Editing an antibody Fv against the flagellar export chaperone FlgN

The starting design is an antibody Fv that sits across a helical surface of FlgN, a flagellar export chaperone from Enterocloster. All structures and binding effects described here come from computation, and none has been measured in a laboratory.

Target sequence, possibly one domain of the protein: MRAPAELLPVLVRLADVLKRLNRAEEEKAAAASQGHHQLLDPILTEEQALILELRGLEQRRLSVLKAAGLEQATVSQLLEQEDNEGKERLSPVFEELTQAAGRLRETKESADRILNVRLRQIQHISGLSGGPHYDEYG

Starting design: VH: EVQLQQSGAELARPGASVKLSCKASGYTFTDSAMQWVKQRPGQGLEWIGAIFIENGITRYIQNFKGKATLTADKSSSTAYMQLSSLASEDSAVYYCARSAPGEDPSLMRYWGQGTSVTVSS VL: DIVMTQSPASLSMAIGEKVTIRCITSTDVKYSLNWYQQKPGEPPKLLISEATIRAPGVPSRFSSSGYGTDFVFTIENMLSEDVADYYCLQYGFFPLTFGGGTKLEIK

Predicted starting complex, target first:
């Protein structure tokens, strides 16, 4: 069964939100290292709004997949059901999500718990990560 | 079904403040942002701002910073917008809007019926 | 802030004709674009979300396409009940911004 039409827009926006969170982390580091602590409040406010957007988008992703009976499908299984055009559209977004989520996990403590749960779910879906599998709490 | 019930029409004098309300029912109040939109008579739609209900974080378009203040009361499932220092250009219909449960919180899917604010000298 | 250029500002069409409305954004908003219909005295009604996804209950004669900065909204076979104002909205970035609107009338 092909991925629902609603999935691609959600994945694209998830990737965008994750990249914006990564930029916020870079801005925090720059502000702190330059002694511009007055800039931290706007950056932290942006970050908290992005975390809420990420949470809502992840819930939408799960809802879209569940409605299509694909809640348990891996990225490999989803891609296997796509034609070449579908694979060309979805593969880059899954790869982008994996890279953005990985980068954010390395540098972010305040959202780590929420992102680790979602990163684990994304990595379970994405065979593209190719990394070791693990239980988030194990 | 999500329903948004807005407070009644307001008549105010220049310089006064009004506080508009938007009561949500039918779904979990905290899973989304409540957004506010202005429409002057015969004119288009203008986004004012949003409040993310769970943590109270607000966003405003620049020309409403200092004019509008967004708050929410989780216990009553009600969002509020206070408009301060009212002037004739603030005369408009004001809408609240929000997303569905499990949807991108930035989507405006459900809308209140609108509240008319009239500022007269 | 993202500037939205919606065209045309007004449009007169006969029943059964095809309506085309365009929305151009100043920045790439990917799929984060909605279309709303508003009739006099009523709140806006979401017709299309995520650039191409028709809202539940919206007739199939309404459609939209586009990605990034250039979006097209279409009504096939206009009906008298389609007389309304139409707005695009980008929600990819705060602050959210509306297009200037299109008033659709019967010729």

Residues are numbered sequentially along each chain, not by an antibody scheme. In CDR-H2, heavy-chain F52 rests on target A49, L52 and E53, while heavy-chain E54 and R59 form salt bridges with target R55 and E46. In CDR-H3, heavy-chain D104 pairs with target R13. Light-chain CDR-L1 covers target L8, P9, V12 and D16, CDR-L2 reaches target R60, and the CDR-L3 backbone hydrogen-bonds to target R13 and R20. The starting design serves as the current lead until a candidate improves on it.

1. What does light-chain G92L do in CDR-L3? Prediction: It is expected to reduce affinity sharply. The glycine backbone hydrogen-bonds to target R20, but with leucine there the Fv has no reliable modelled position on the target. The contacts do not explain why leucine fares poorly in this background.

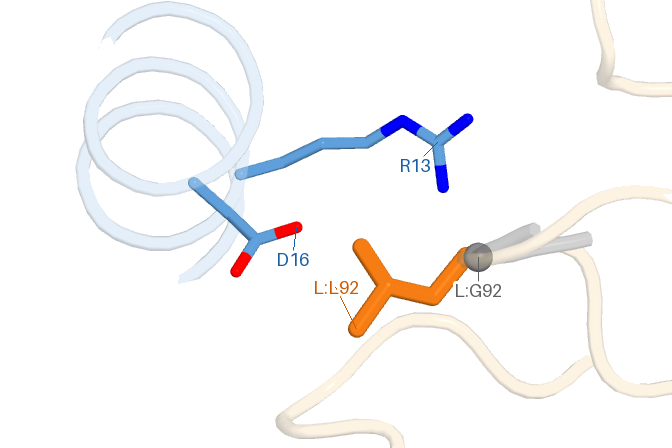
Light-chain G92L near target R13 and D16, with the old side chain in gray, the new one in orange and target residues in blue. The close-ups each come from a single predicted structure, whose polar contacts are dashed; some don't hold up in repeat predictions, and the text doesn't count them.

2. How does heavy-chain R59H + G102L compare with the current lead? Prediction: This candidate is expected to reduce affinity greatly, and its placement is uncertain. Histidine is shorter than arginine and usually uncharged, so it would probably lose the salt bridge to target E46. Leucine adds bulk where the CDR-H3 glycine only brushes target G56, Q59 and R60. Either edit could be responsible.

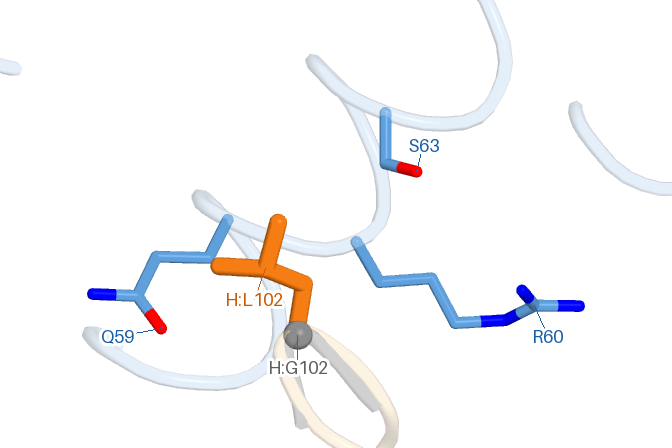
Heavy-chain G102L, overlaid on the earlier design's pose, with target Q59, R60 and S63.

3. What follows from heavy-chain F52Y + light-chain G92A? Prediction: The pair is expected to enhance affinity substantially. Tyrosine keeps the ring's contacts with target A49, L52 and E53 and adds a hydrogen bond to E53, suiting a patch that is partly hydrophobic and partly acidic. The alanine backbone bonds to both target R13 and R20, where glycine reached only R20. The credit cannot be divided, and both edits enter the current lead.

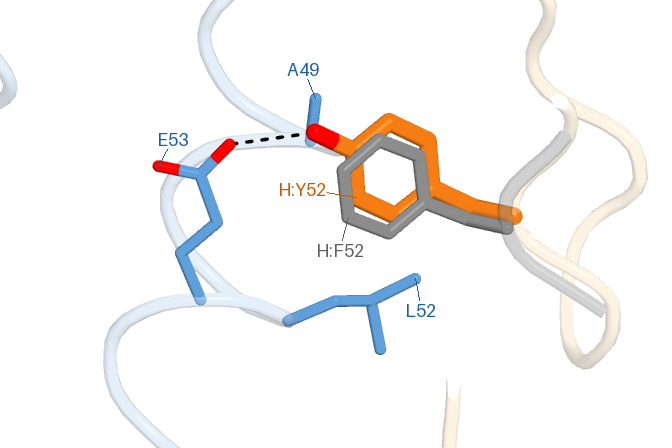
Heavy-chain F52Y with target A49, L52 and E53.

4. What is the effect of light-chain Y31W + E50F? Prediction: A large reduction in affinity is expected, with no dependable binding arrangement. In the current lead, the tyrosine lies against target L8, P9 and V12, and the glutamate touches P9 and pairs with R60. Phenylalanine cannot make that salt bridge, and tryptophan may fit the hydrophobic patch less well, though neither edit is tested alone.

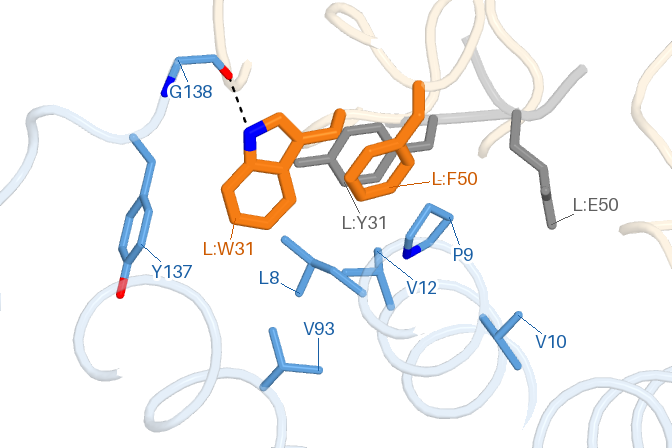
Light-chain Y31W + E50F with target residues including L8, P9, V10 and V12.

5. How does heavy-chain I57N fare in CDR-H2? Prediction: This single edit is expected to reduce affinity markedly. Isoleucine leans against target T45 and Q48, whereas the asparagine candidate cannot be placed with confidence. Although both target residues are polar, their carbon atoms offer a nonpolar surface that probably suits isoleucine better than an amide.

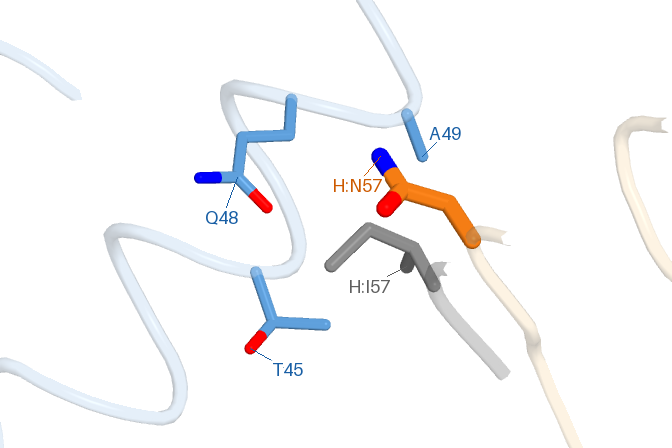
Heavy-chain I57N with target T45, Q48 and A49.

6. What about light-chain A55V + Y91G? Prediction: Together they are expected to reduce affinity severely, leaving the complex poorly defined. The alanine in CDR-L2 has no consistent target contact, while the tyrosine's backbone hydrogen-bonds to target R13. Glycine could still make such a bond, but losing the ring may loosen CDR-L3. An indirect effect of the valine is also possible.

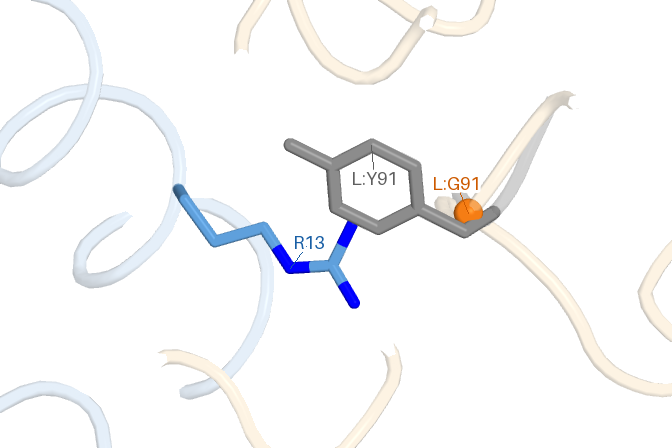
Light-chain Y91G with target R13.

7. Where does light-chain Y91F + F94D leave the design? Prediction: Far behind the current lead, as it is expected to reduce affinity heavily and yields no trustworthy pose. Y91F keeps the ring and removes only the hydroxyl from the residue whose backbone meets target R13. F94D puts a negative charge where phenylalanine grazes target E53. Charge repulsion is plausible, but the hydroxyl may matter too.

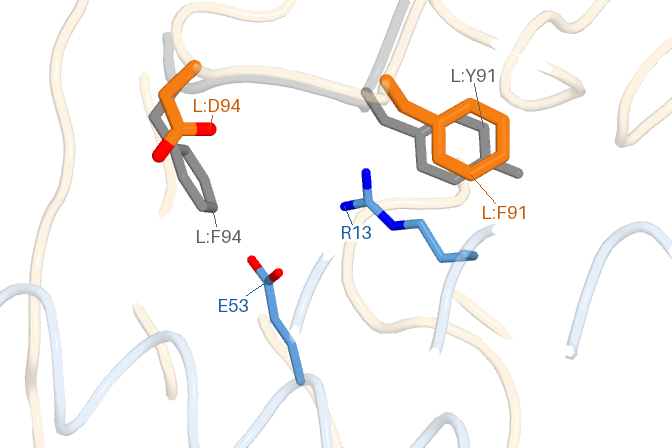
Light-chain Y91F + F94D with target R13 and E53.

8. What happens with light-chain I53T + A92L? Prediction: This candidate is expected to enhance affinity. Threonine touches target E6 as isoleucine did, offering a more polar neighbor to that acid. Leucine keeps the backbone bond to target R20, loses the one to R13 and gains contact with D16. Neither edit is isolated, and both join the current lead. Leucine at this position fared badly in the first candidate, so its effect seems to depend on the other residues present.

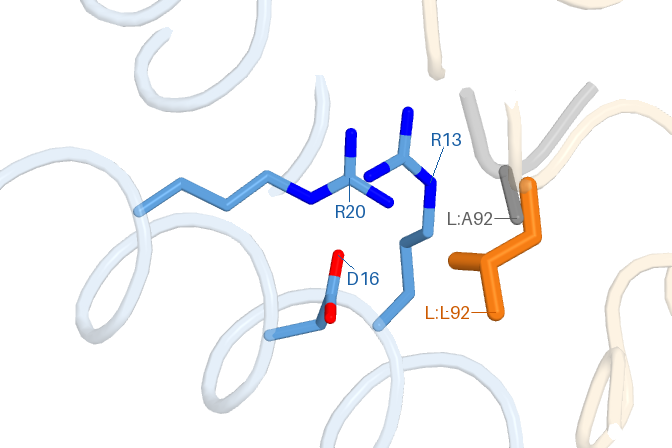
Light-chain A92L with target R13, D16 and R20.

9. What does heavy-chain D104S change in CDR-H3? Prediction: It is expected to enhance affinity, and it is carried forward. Serine trades the salt bridge with target R13 for hydrogen bonds to both R13 and E53, while staying against L57. Heavy-chain S106 also gains a bond to target E53, heavy-chain P105 meets target L52 as heavy-chain E54 leaves it, and light-chain Y91 settles against target R13. A neutral hydroxyl probably suits a spot between opposite charges better than aspartate, which attracts one and repels the other.

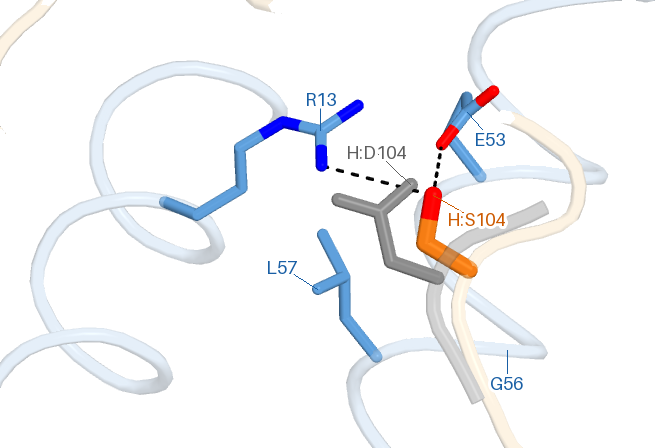
Heavy-chain D104S with target R13, E53, G56 and L57.

10. How does heavy-chain A33L + light-chain F93H perform? Prediction: Affinity is expected to stay about the same, so neither edit is kept. Heavy-chain position 33, in CDR-H1, makes no lasting target contact with either side chain. Histidine hydrogen-bonds to target R20, where phenylalanine lay against it. New bonds to target Q59 and R13 appear elsewhere, but heavy-chain Y52 loses its bond to target E53 and heavy-chain S104 its bond to target R13. These gains and losses may cancel.

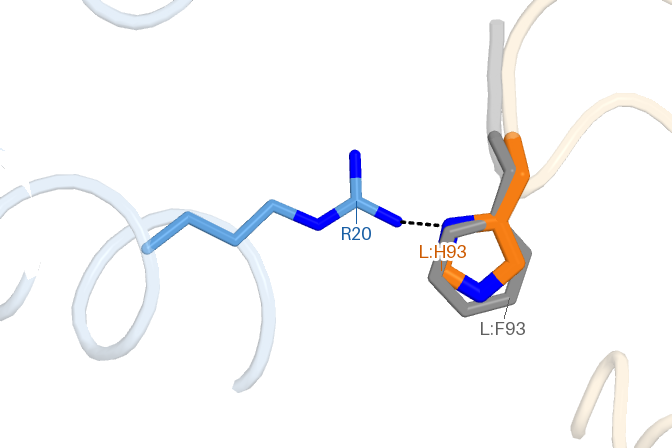
Light-chain F93H with target R20.

11. What comes of heavy-chain S106F? Prediction: The edit is expected to reduce affinity steeply. Serine holds target E53 through both backbone and side chain, while phenylalanine only skims R13 and E53. Heavy-chain Y52 also loses its bond to target E53, and heavy-chain S104 and P105 lose contact with target L57 and L52. New light-chain bonds to target R13 do not compensate. The ring probably disrupts a polar network that needs a small hydrogen-bonding residue.

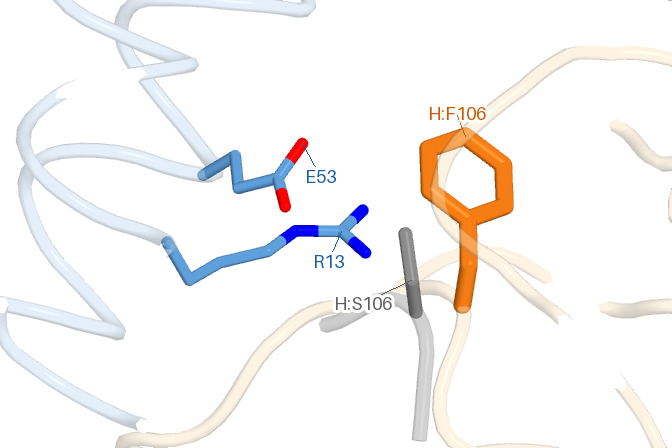
Heavy-chain S106F with target R13 and E53.

12. Does shortening a side chain through heavy-chain E103D matter? Prediction: Yes, it is expected to reduce affinity. Both acids make only glancing contact with target G56 and R60, but their neighbors change. Heavy-chain G102 loses its backbone-to-backbone bond with target R60, and heavy-chain S104 lets go of target E53 and L57. Despite new contacts with target G56 and P9, aspartate appears to shift CDR-H3 into a poorer fit.

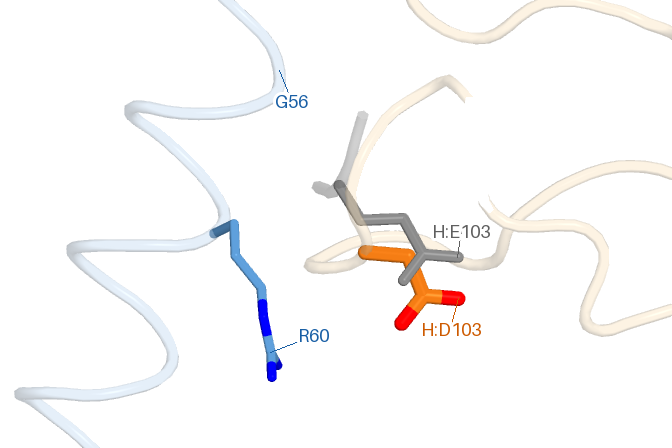
Heavy-chain E103D with target G56 and R60.

13. And heavy-chain E103D + light-chain F93H? Prediction: Here too, the edits are expected to reduce affinity relative to the current lead. Histidine again replaces the ring contact on target R20 with a hydrogen bond, and heavy-chain P105 picks up target G56 and L57. Yet heavy-chain G102 and S104 suffer the same losses as before, suggesting that histidine cannot offset the aspartate.

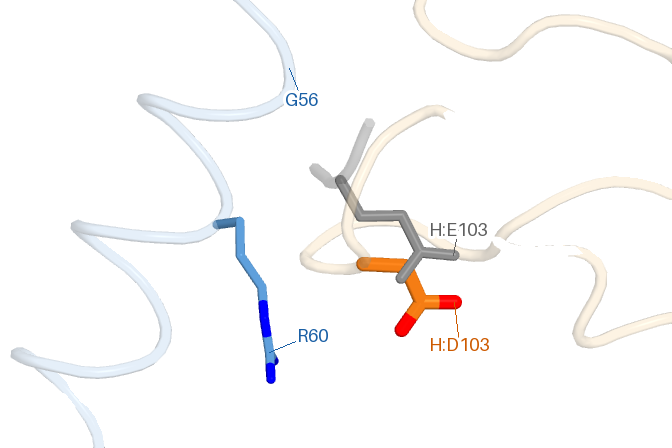
Heavy-chain E103D with target G56 and R60, in the candidate also carrying light-chain F93H.

14. What results from heavy-chain A33L + E103D? Prediction: This combination is expected to reduce affinity strongly. The leucine still has no stable target contact, and the aspartate remains at the fringe of target G56 and R60. Heavy-chain G102 again loses its bond to target R60, and heavy-chain S104 now loses its bonds to both target R13 and E53. The drop exceeds that of E103D alone, so leucine may add an indirect cost in this setting.

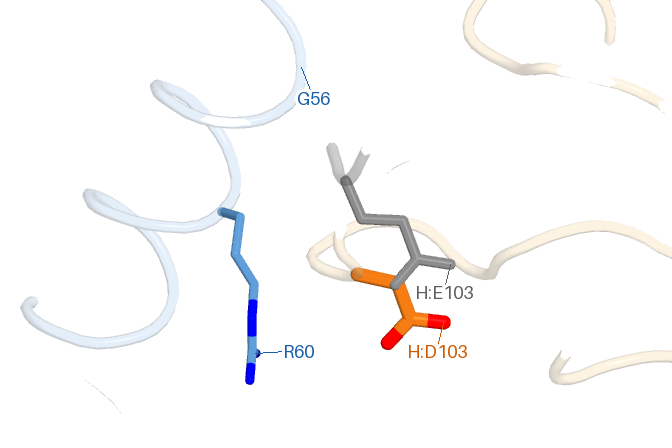
Heavy-chain E103D with target G56 and R60, in the candidate also carrying heavy-chain A33L.

15. What does light-chain K30I do in CDR-L1? Prediction: It is expected to reduce affinity by a wide margin, and no convincing pose emerges. Lysine lies along target V12, near D16. Its flexible, positively charged side chain may suit this boundary between hydrophobic and acidic surface better than branched isoleucine, although no salt bridge is modelled there.

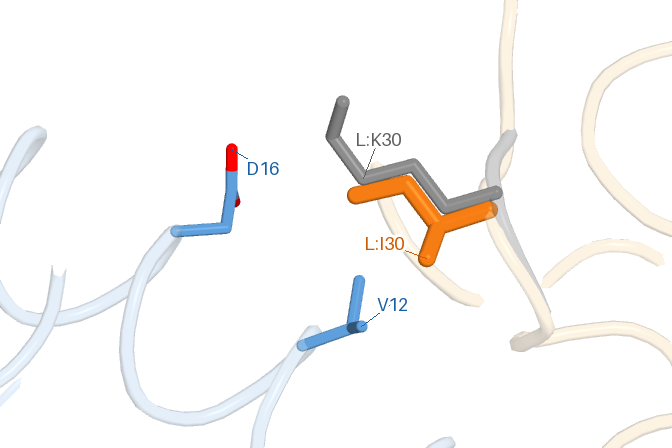
Light-chain K30I, overlaid on the earlier design's pose, with target V12 and D16.

The best design is the ninth candidate, carrying heavy-chain F52Y + D104S and light-chain I53T + G92L. Its interface is confidently modelled, and its predicted affinity is far above that of the starting design.

Final design: VH: EVQLQQSGAELARPGASVKLSCKASGYTFTDSAMQWVKQRPGQGLEWIGAIYIENGITRYIQNFKGKATLTADKSSSTAYMQLSSLASEDSAVYYCARSAPGESPSLMRYWGQGTSVTVSS VL: DIVMTQSPASLSMAIGEKVTIRCITSTDVKYSLNWYQQKPGEPPKLLISEATTRAPGVPSRFSSSGYGTDFVFTIENMLSEDVADYYCLQYLFFPLTFGGGTKLEIK

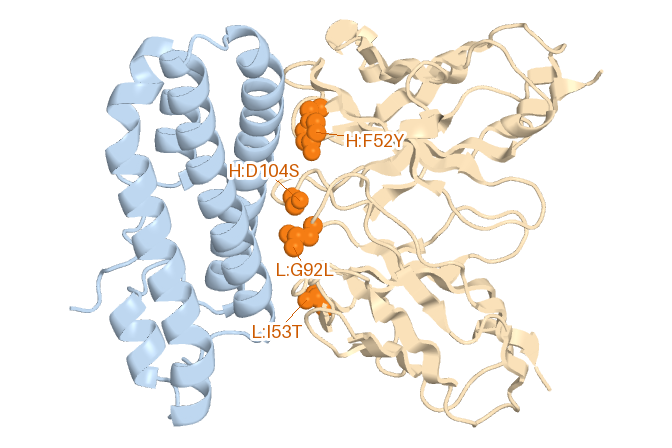
The whole final complex, with the target in pale blue, the binder in pale orange and side chains that differ from the start as orange spheres.

Against this target, the predictions favor hydroxyl groups around target E53 and R13: tyrosine at heavy-chain 52 and small serines at heavy-chain 104 and 106. They favor nonpolar cover from heavy-chain I57 over target T45 and Q48, heavy-chain P105 over target L52, and light-chain Y31 over target L8, P9 and V12, with light-chain K30 alongside. The best design keeps salt bridges from heavy-chain E54 and R59 and light-chain E50 to target R55, E46 and R60, respectively. Light-chain Y91, L92 and F93 meet target R13 and R20, though leucine is favored only in company with other edits.

The predictions argue against a bulky ring at heavy-chain 106, aspartate at heavy-chain 103 or 104, asparagine at heavy-chain 57 and isoleucine at light-chain 30. Paired edits also suggest caution, less conclusively, about removing salt bridges, enlarging heavy-chain G102 or altering light-chain Y31, Y91 and F94.